# Mutations along a minibinder against a Sebaldella DUF1694 protein

Our target is a DUF1694 domain-containing protein from Sebaldella, and the binder is a 66-residue minibinder.

Target sequence: MNNDDIMKKIEQEKDRAYSKQLEKNIFLGEYKERVIAALTKEEVEEKGVYKEIIQALKTKEAKNLKIARDIEFSKIKDYVAEAEKIGINYQLVDGLSYSGNIGLVVSADDALENPVENPIIKSVPERFREKGLADIYYESMGEKICEFHKNVIHDELPEFESKYRDITLIDRVLGVKCPIDEKLGGKKRG

Starting binder sequence: SSEDEELRAQAAEAVRRIRELGDRAAADELARVARRLEQVGPASEEERQERWRLRMRILLYVDKYQ

Structure prediction before any mutation:
């Protein structure tokens, strides 16, 4: 082994160590191969609860819940409650080196047998946009909507259909309007 | 510390008032106490985490009674 080979190996080990530190800085102190699921700070602050995180907390391998600083209790309460119920250790991560956009991590204590390639959960707004649905669909979650637009949800994103309420005959008599219909003028996608 | 013990005693009394008397003002007091407990210093990282988790448990309790 000559000097050039030795120097190349030294540089490769530096690159691996640097890469591993970046993973820890990104994933709230966790090596990526231990991460079962993660949310961005924006996703943690969205209305509602990501079921993928609740499901991740229930896996056999789940041992830790890590939460970034400066997120209000109202945004993390359901995740913390699940961790409490199961007995999963949870902790606040507030070191200066954790300045990325990840707000929540569910992890194992050891590398997963089948490491997750992309543990960051796709945001609900992005799922709507990927289906070509105008933002008014996402913004109307929890509201009463008309049958036409609820059928669009049924066809494109059936897993979210139950998040919308129906405008009933009585609601129509009382003048209740579909927010999606008002925004889109009866169009399917805008 | 004696401040830590005093704050824990205040938390226990506030929990009693919520549970036994339905005293919603005690919920606000409990949240304030939990925040002060988190700030008692200086503290090791382990102590900081224990106090933060205690605050989370308190806030979950308060949320359950709201």
């Amino acid at each position: 082994m000559n000097n050039d080979d030795i120097m190349k190996k030294i540089e490769q080990e530096k690159d691996r160590a640097y890469s591993k530190q970046l993973e820890k800085n990104i994933f709230l102190g966790e090596y990526k191969e231990r991460v079962i699921a993660a949310l961005t700070k924006e996703e943690v602050e969205e209305k509602g609860v990501y079921k993928e995180i609740i499901q991740a907390l229930k896996t056999k391998e789940a041992k830790n819940l890590k939460i970034a600083r400066d997120i209000e209790f109202s945004k993390i309460k359901d995740y913390v409650a699940e961790a409490e119920k199961i007995g999963i250790n949870y902790q606040l991560v507030d070191g200066l080196s954790y300045s990325g956009n990840i707000g929540l991590v569910v992890s194992a204590d050891d590398a997963l047998e089948n490491p997750v390639e992309n543990p960051i959960i796709k945001s609900v707004p992005e799922r709507f946009r990927e289906k070509g649905l105008a933002d008014i669909y996402y913004e109307s979650m929890g509201e009463k909507i008309c049958e036409f637009h609820k059928n669009v949800i049924h066809d494109e994103l059936p897993e979210f259909e139950s998040k919308y309420r129906d405008i009933t005959l009585i609601d129509r008599v009382l003048g209740v309007k579909c927010p999606i219909d008002e925004k889109l003028g009866g169009k399917k996608r805008g | 510390s004696s401040e830590d013990e005093e704050l824990r005693a205040q938390a226990a009394e506030a929990v009693r008032r919520i549970r036994e008397l339905g005293d919603r003002a005690a919920a606000d007091e409990l949240a304030r106490v939990a925040r002060r407990l988190e700030q008692v210093g200086p503290a090791s990282e382990e102590e900081r985490q224990e106090r933060w988790r205690l605050r989370m448990r308190i806030l979950l309790y308060v949320d359950k009674y709201q």

Every structure and every effect on binding in this talk is a model's reasonable guess, not a laboratory measurement.

## p.Leu59Arg and p.Leu60Glu

We begin on the binder's third helix, where two neighbouring leucines are replaced by charged residues: p.Leu59Arg and p.Leu60Glu. Computed binding goes down, and by a large margin. In the baseline, binder Leu59 rests against target Phe73, while binder Leu60 nestles among Phe73, Lys77, Val80 and Ala81 on the target's helices. With both mutations in place, the model offers no trustworthy placement for either new side chain. A likely reason is that charged groups are costly to bury against a surface as greasy as Phe73, Val80 and Ala81. The two changes arrive together, so we can't divide the blame. The baseline remains the starting design.

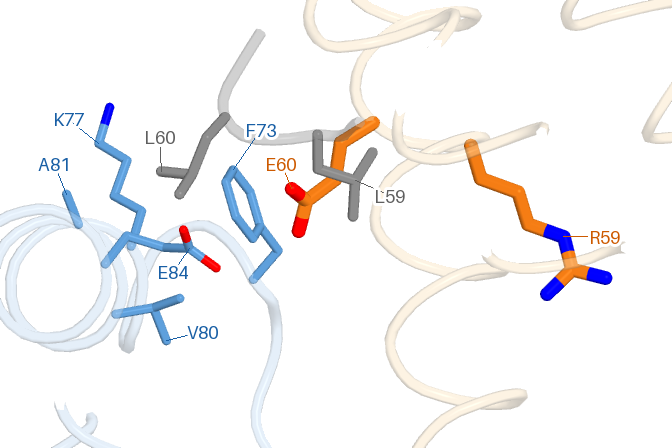
Close-up of p.Leu59Arg and p.Leu60Glu laid onto the earlier design's pose, with the old side chains in gray, the new ones in orange and target residues Phe73, Lys77, Val80, Ala81 and Glu84 in blue. Each close-up shows one of several predicted models, with close polar atoms joined by dashes; the text goes by what most predictions agree on, which may be fewer bonds.

## p.Gln49Arg and p.Asp63Tyr

Now we touch both ends of the contact stretch on helix 3, with p.Gln49Arg near the start and p.Asp63Tyr near the end. This pair is predicted to diminish binding severely. In the baseline, binder Gln49 lies against target Gln91 and its side chain hydrogen-bonds to the backbone of target Leu92. Binder Asp63 forms a salt bridge with target Lys77. In the candidate, neither replacement settles into a reliable position. Tyrosine carries no negative charge, so the pairing with Lys77 can't be kept, and that may be part of the loss. How much Arg49 contributes is open. We keep the baseline as it was.

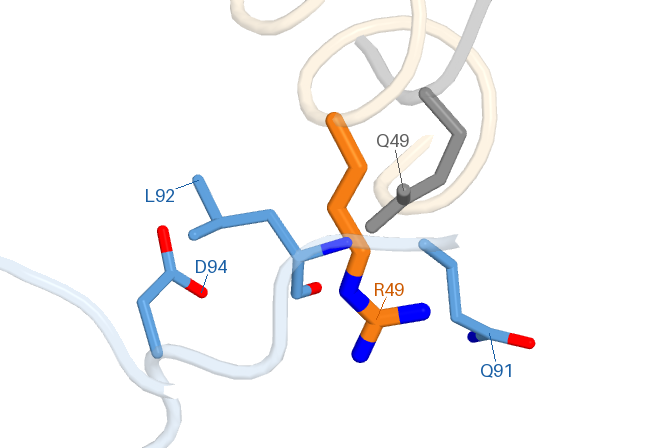
Close-up of p.Gln49Arg laid onto the earlier design's pose, with target residues Gln91, Leu92 and Asp94.

## p.Gln49Glu and p.Leu59Trp

Here position 49 receives an acid and position 59 a large aromatic: p.Gln49Glu with p.Leu59Trp. Computed binding goes down, plainly though not drastically. Binder Trp59 still sits against target Phe73, just as Leu59 does. Glu49, however, only grazes target Gln91 and Leu92, and the hydrogen bond to the Leu92 backbone is gone. There are losses further along as well: binder Arg53 no longer hydrogen-bonds to the backbone of target Tyr90, and binder Leu60 drops its contact with target Lys77. One reading is that swapping a neutral amide for a negative charge weakens the hold at position 49, but the tryptophan could also be disturbing its neighbours. The baseline is unchanged.

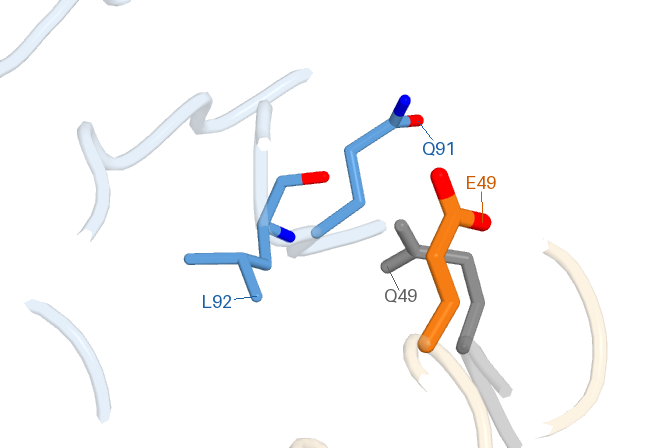
Close-up of p.Gln49Glu beside target residues Gln91 and Leu92.

## p.Arg53Glu and p.Leu60Ser

This candidate reverses a charge and trims a hydrophobic side chain, both on helix 3: p.Arg53Glu and p.Leu60Ser. The combination is predicted to diminish binding by a wide margin. Baseline Arg53 lies along target Tyr90, on one of the target's strands, and hydrogen-bonds to that residue's backbone. Leu60 fills the space between Phe73, Lys77, Val80 and Ala81. After the mutations, the model can't place either residue with any confidence. Serine is small and polar, so it probably leaves that hydrophobic patch poorly covered. The effect of Glu53 can't be separated from it. The baseline stands.

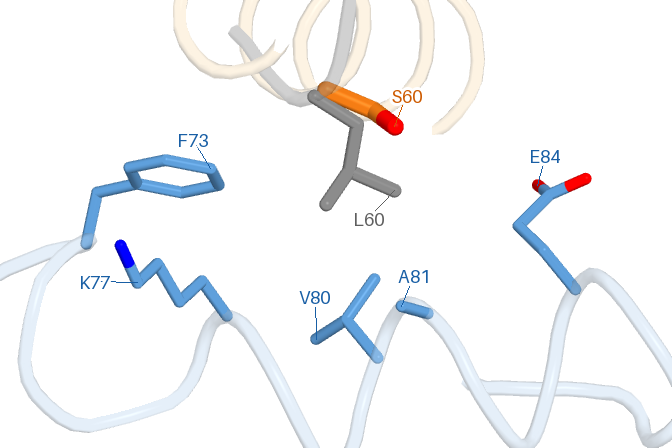
Close-up of p.Leu60Ser laid onto the earlier design's pose, with target residues Phe73, Lys77, Val80, Ala81 and Glu84.

## p.Leu60Met

A single, gentler change at the same position: p.Leu60Met. Computed binding stays about level. Binder Met60 keeps its contacts with target Phe73, Val80 and Ala81. It gives up the one with Lys77 and picks up one with Glu84, the next acidic residue along that target helix. Methionine is, like leucine, an uncharged and hydrophobic side chain of similar size, which would explain why the model sees so little difference. With no gain to carry forward, leucine stays in the baseline.

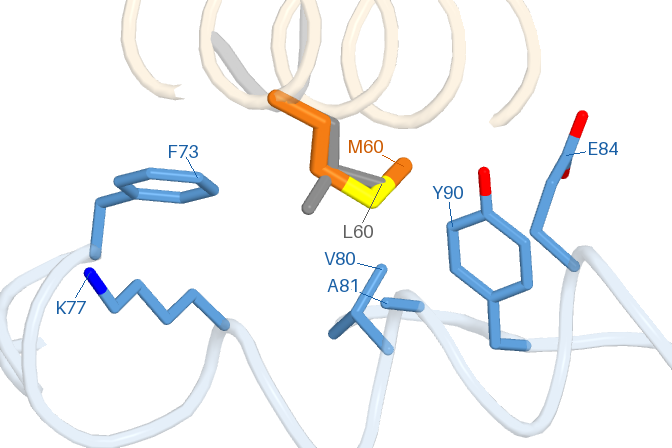
Close-up of p.Leu60Met with target residues Phe73, Lys77, Val80, Ala81, Glu84 and Tyr90.

## p.Leu60Ile and p.Asp63Ile

Two isoleucines go in, one turn of helix 3 apart: p.Leu60Ile and p.Asp63Ile. Computed binding goes sharply down. At position 60 the swap keeps the hydrophobic character that faces Phe73, Val80 and Ala81. At position 63 it removes the acid that pairs with target Lys77. Neither isoleucine ends up in a dependable pose. The lost charge at position 63 is a reasonable suspect, because a hydrophobic side chain offers Lys77 no salt bridge. Still, isoleucine is branched differently from leucine, and this candidate can't tell us whether position 60 minds. The baseline stays put.

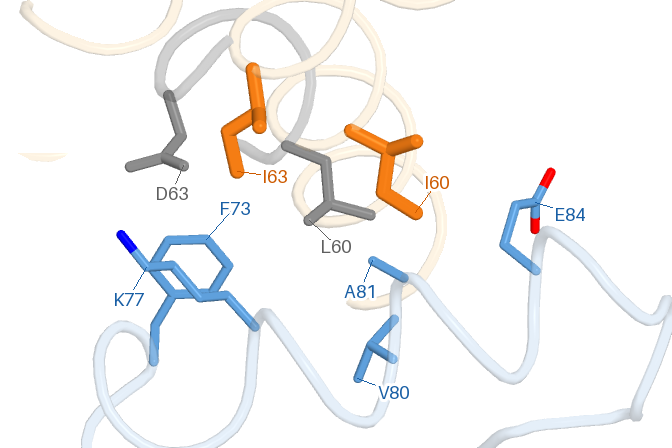
Close-up of p.Leu60Ile and p.Asp63Ile with target residues Phe73, Lys77, Val80, Ala81 and Glu84.

## p.Ser2Gly and p.Glu47Gln

We leave the contact surface for p.Ser2Gly, near the start of helix 1, and p.Glu47Gln, early in helix 3. Together they are predicted to boost binding. Neither position has a steady contact with the target, before or after, so the interface doesn't explain the gain. Glu47 loses a negative charge and Ser2 loses its small polar side chain, but nothing here shows which of these matters, or how. Both mutations are carried forward, and the baseline now holds Gly2 and Gln47.

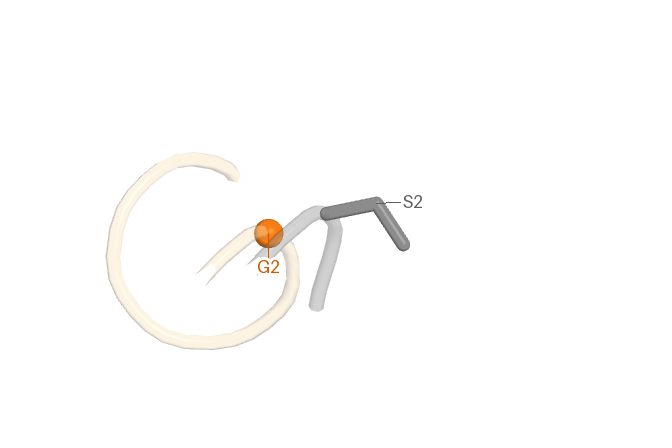
Close-up of p.Ser2Gly, with the old binder laid onto the new pose and no target residue near enough to be drawn.

## p.Arg57Lys and p.Leu60Met

On the updated baseline, methionine returns to position 60, this time beside a swap of one basic residue for another: p.Arg57Lys with p.Leu60Met. Computed binding barely moves. Binder Lys57 stays against target Glu84, where Arg57 was. Met60 behaves as it did before, touching Phe73, Val80, Ala81 and Glu84 but not Lys77. Lysine keeps the positive charge facing an acidic residue, which fits the flat result. The baseline keeps Arg57 and Leu60.

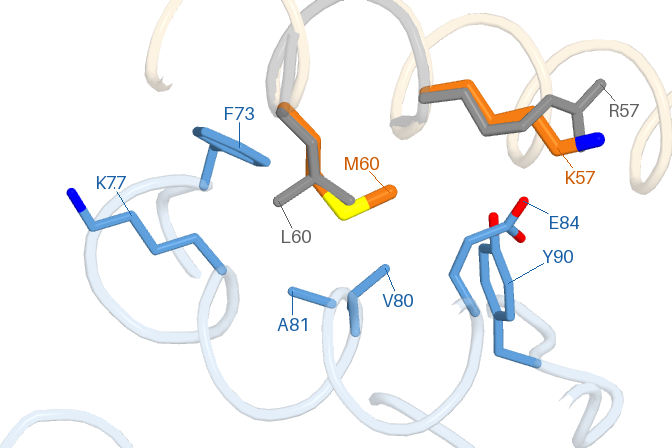
Close-up of p.Arg57Lys and p.Leu60Met with target residues Phe73, Lys77, Val80, Ala81, Glu84 and Tyr90.

## p.Met56Ser

Now a lone change in the middle of helix 3: p.Met56Ser. It is predicted to diminish binding, and clearly so. Binder Met56 spans target Phe73, Val80 and Tyr90, linking the helical part of the site to the strand part. Ser56 reaches only Phe73. The surroundings shift too: binder Trp52 loses its contact with target Ile67, and binder Arg48 comes close to target Arg69, which has the same charge. The simplest inference is that serine is too short and too polar to replace methionine's hydrophobic contacts. Because this mutation stands alone, the predicted loss can be assigned to it. Met56 stays in the baseline.

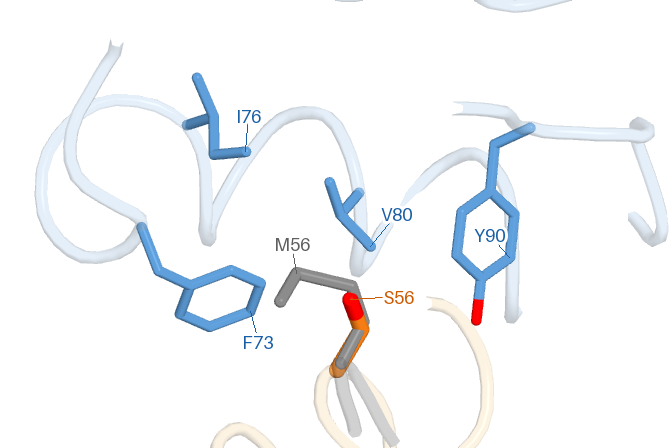
Close-up of p.Met56Ser with target residues Phe73, Ile76, Val80 and Tyr90.

## p.Leu59Lys and p.Leu60His

Back to the leucine pair, with p.Leu59Lys and p.Leu60His. Computed binding falls heavily. The baseline leucines share target Phe73, and Leu60 also covers Lys77, Val80 and Ala81. Neither Lys59 nor His60 finds a position the model trusts. Both newcomers are more polar than leucine, and lysine is charged, so they are probably poor company for this hydrophobic patch. As with the earlier double change here, the shares of the two positions remain unknown. The baseline is untouched.

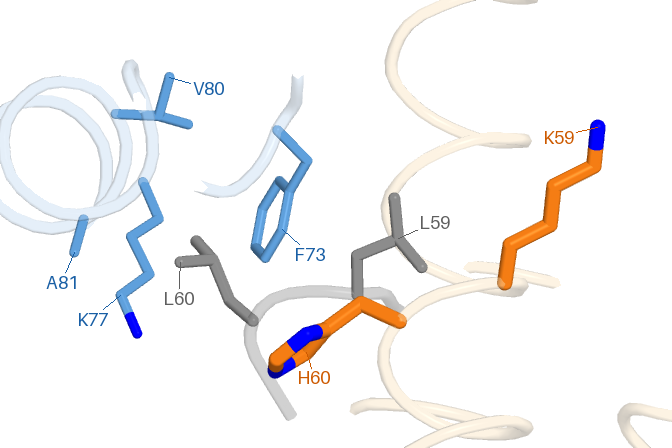
Close-up of p.Leu59Lys and p.Leu60His laid onto the earlier design's pose, with target residues Phe73, Lys77, Val80 and Ala81.

## p.Leu59Asn and p.Leu60Phe

The same two positions now take one polar and one aromatic residue: p.Leu59Asn and p.Leu60Phe. The pair is predicted to diminish binding strongly. Phe60 is hydrophobic, so it might seem at home near Phe73, Val80 and Ala81, yet the model gives no dependable pose for it or for Asn59. Asparagine swaps a hydrophobic contact with Phe73 for a polar amide, which may be the trouble. Equally, the bulkier ring at position 60 may not fit, and the contacts don't settle the matter. We return to the same baseline.

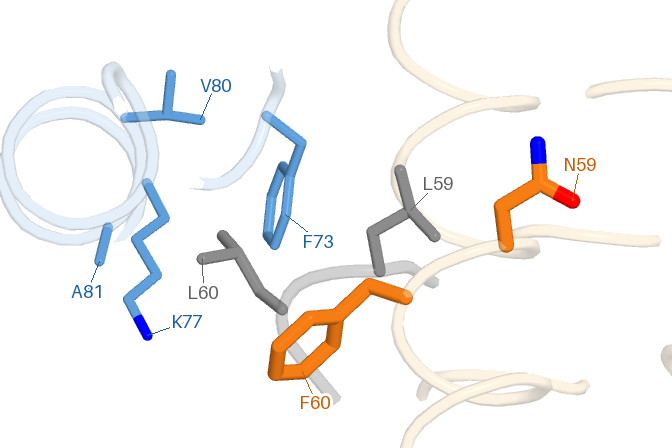
Close-up of p.Leu59Asn and p.Leu60Phe laid onto the earlier design's pose, with target residues Phe73, Lys77, Val80 and Ala81.

## p.Arg53Thr and p.Arg57Lys

Two arginines change at once: p.Arg53Thr and p.Arg57Lys. Computed binding is essentially unchanged, even though the contacts are rearranged. Binder Thr53 only skims target Tyr90 and loses the hydrogen bond to its backbone. Lys57, meanwhile, forms a salt bridge with target Glu84. Nearby, Leu60 trades Lys77 for Glu84, and Met56 lets go of Val80. Perhaps the new charge pairing offsets what is lost around Tyr90, but that is only an inference. The baseline keeps both arginines.

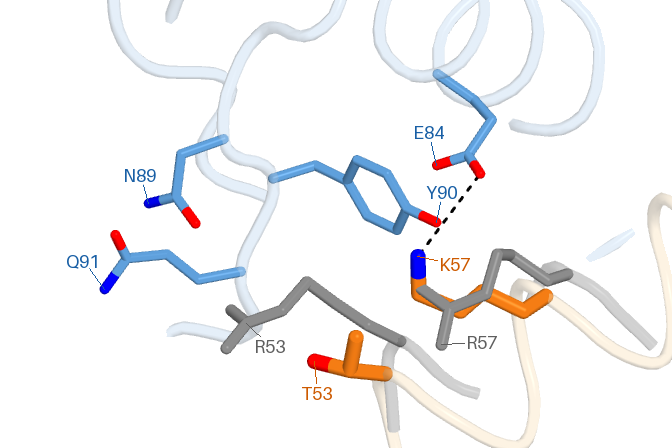
Close-up of p.Arg53Thr and p.Arg57Lys with target residues Glu84, Asn89, Tyr90 and Gln91.

## p.Val40Met

This mutation lies in the loop before helix 3: p.Val40Met. It is predicted to boost binding. Neither Val40 nor Met40 has a steady contact with the target, so the interface again gives no reason. Any effect would have to be indirect, perhaps through how the binder itself holds together, and nothing here tests that. Met40 joins Gly2 and Gln47 in the baseline.

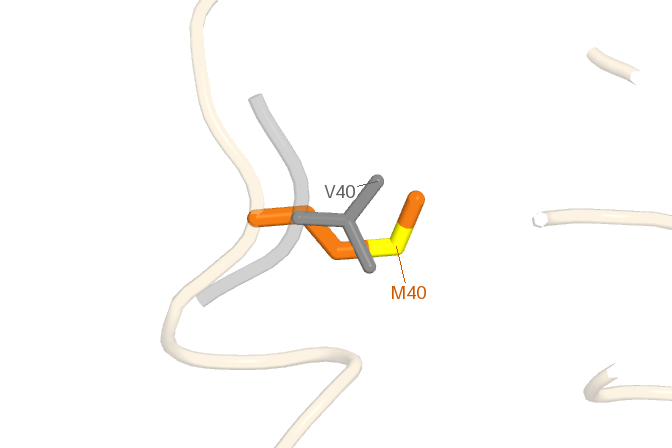
Close-up of p.Val40Met, with no target residue near enough to be drawn.

## p.Val33Ile

On helix 2, one aliphatic residue replaces another: p.Val33Ile. Computed binding holds about steady. Position 33 has no steady contact with the target in either version. Isoleucine is only slightly larger than valine and equally hydrophobic, so a muted response is unsurprising. Val33 remains in the baseline.

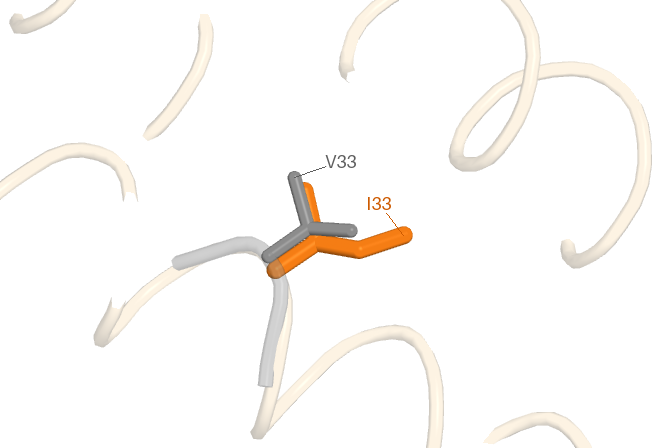
Close-up of p.Val33Ile, with no target residue near enough to be drawn.

## p.Leu60Met and p.Asp63Gln

Methionine appears at position 60 once more, now alongside a neutral stand-in for the acid: p.Leu60Met with p.Asp63Gln. Computed binding goes down by a clear step. Binder Gln63 still touches target Lys77 but no longer forms a salt bridge with it. Met60 makes its familiar contacts, and Arg57 gains a salt bridge with target Glu84. Since p.Leu60Met alone made little difference on an earlier baseline, suspicion falls on the lost negative charge at position 63. Asp63 and Leu60 both stay.

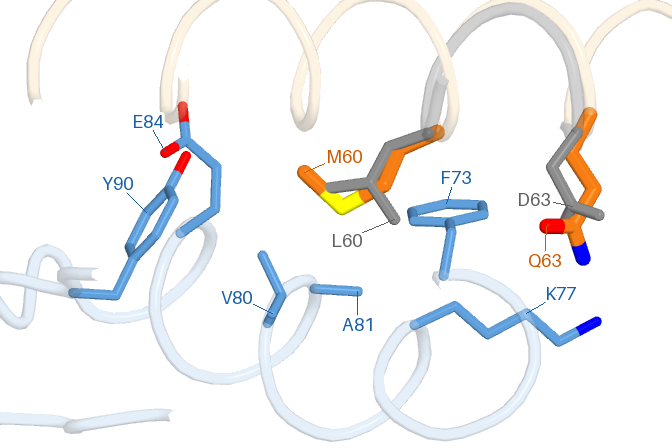
Close-up of p.Leu60Met and p.Asp63Gln with target residues Phe73, Lys77, Val80, Ala81, Glu84 and Tyr90.

## p.Arg53Gln and p.Leu60Tyr

Two more changes on helix 3: p.Arg53Gln and p.Leu60Tyr. Their combination is predicted to diminish binding by a large amount. In the current baseline, binder Arg53 hydrogen-bonds to target Asn89 as well as to the backbone of Tyr90. Leu60 keeps its place among Phe73, Lys77, Val80 and Ala81. The model finds no convincing pose for Gln53 or Tyr60. Tyrosine is bulkier than leucine and brings a polar hydroxyl, so it may suit the hydrophobic patch badly, though Gln53 could share the blame. The baseline is retained.

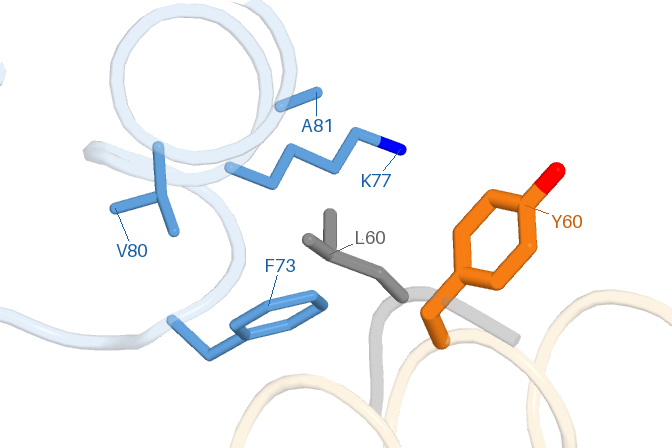
Close-up of p.Leu60Tyr laid onto the earlier design's pose, with target residues Phe73, Lys77, Val80 and Ala81.

## p.Gln49Ala and p.Arg57Trp

Here a polar side chain is cut back and a basic one becomes aromatic: p.Gln49Ala and p.Arg57Trp. Computed binding drops steeply. Ala49 has no side-chain group to hydrogen-bond with the backbone of target Leu92, and Trp57 has no positive charge to set against target Glu84. Neither is placed with confidence. Those missing polar interactions are a plausible cause, but we can't say which counts for more. Gln49 and Arg57 remain.

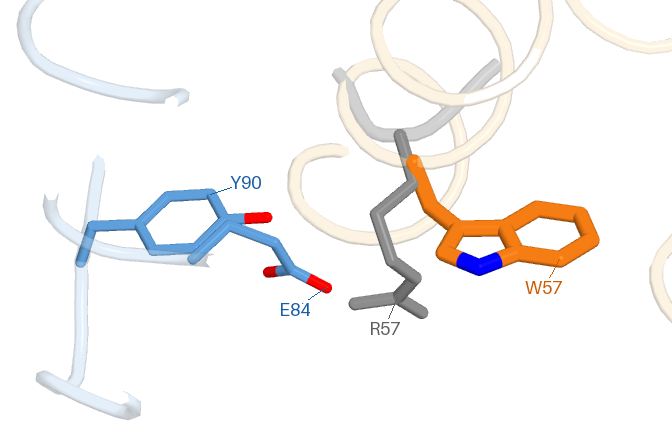
Close-up of p.Arg57Trp laid onto the earlier design's pose, with target residues Glu84 and Tyr90.

## p.Glu5Asp

On helix 1, one acid replaces another: p.Glu5Asp. Computed binding shows no real change. Position 5 has no steady contact with the target before or after, and the charge is preserved, so a flat result makes sense. Glu5 stays in the baseline.

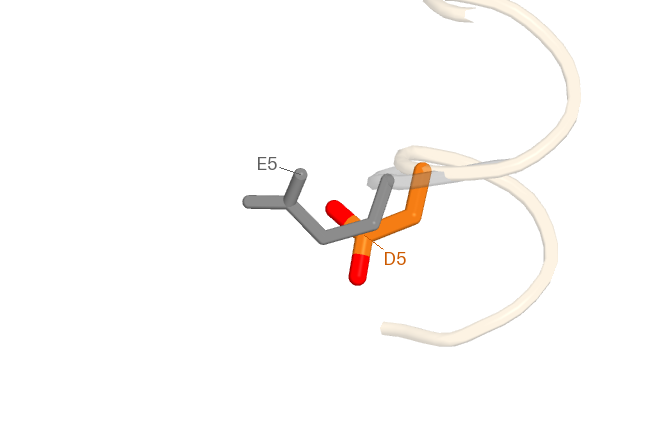
Close-up of p.Glu5Asp, with no target residue near enough to be drawn.

## The design we end with

The overall best is the baseline carrying p.Ser2Gly, p.Glu47Gln and p.Val40Met. Its computed binding is better than the starting design's, and the model is confident in its predicted interface.

Final binder sequence: SGEDEELRAQAAEAVRRIRELGDRAAADELARVARRLEQMGPASEEQRQERWRLRMRILLYVDKYQ

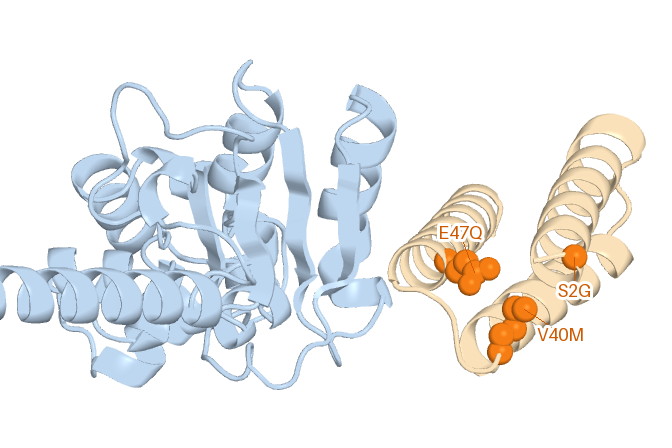
The whole final complex, with the target in pale blue, the binder in pale orange and the side chains that differ from the start shown as orange spheres.

## What this target wants from a binder

The predictions favor a third helix with a hydrophobic middle and polar or charged residues around it. Position 60 is the most heavily tested. Facing Phe73, Lys77, Val80 and Ala81, it does well with leucine, and methionine is tolerated. Charged, small polar, aromatic and isoleucine replacements all came with large predicted losses, but always beside a second mutation. Leucine also looks the safest choice at position 59 against Phe73, with the same caveat about partners. At position 56, the evidence is cleaner: methionine's hydrophobic reach is favored, and serine alone costs predicted binding.

Around that core, the predictions favor an acid at position 63 to pair with Lys77, and a basic residue at position 57 near Glu84, where arginine and lysine serve about equally. Glutamine at position 49 is the best option seen next to Gln91 and Leu92, although each alternative was tested in company. Arg53 makes attractive contacts with Asn89 and Tyr90, yet threonine was tolerated there alongside Lys57, so it may not be essential. Trp52 lies against Ile67, Tyr90, Gln91 and Leu92 and was never changed, so its importance is untested.

What to avoid, then, is putting charge into the hydrophobic patch or stripping away the charge that faces Lys77. And keep an open mind about positions far from the target: every predicted gain here came from residues that make no steady contact with it, for reasons the contacts don't reveal.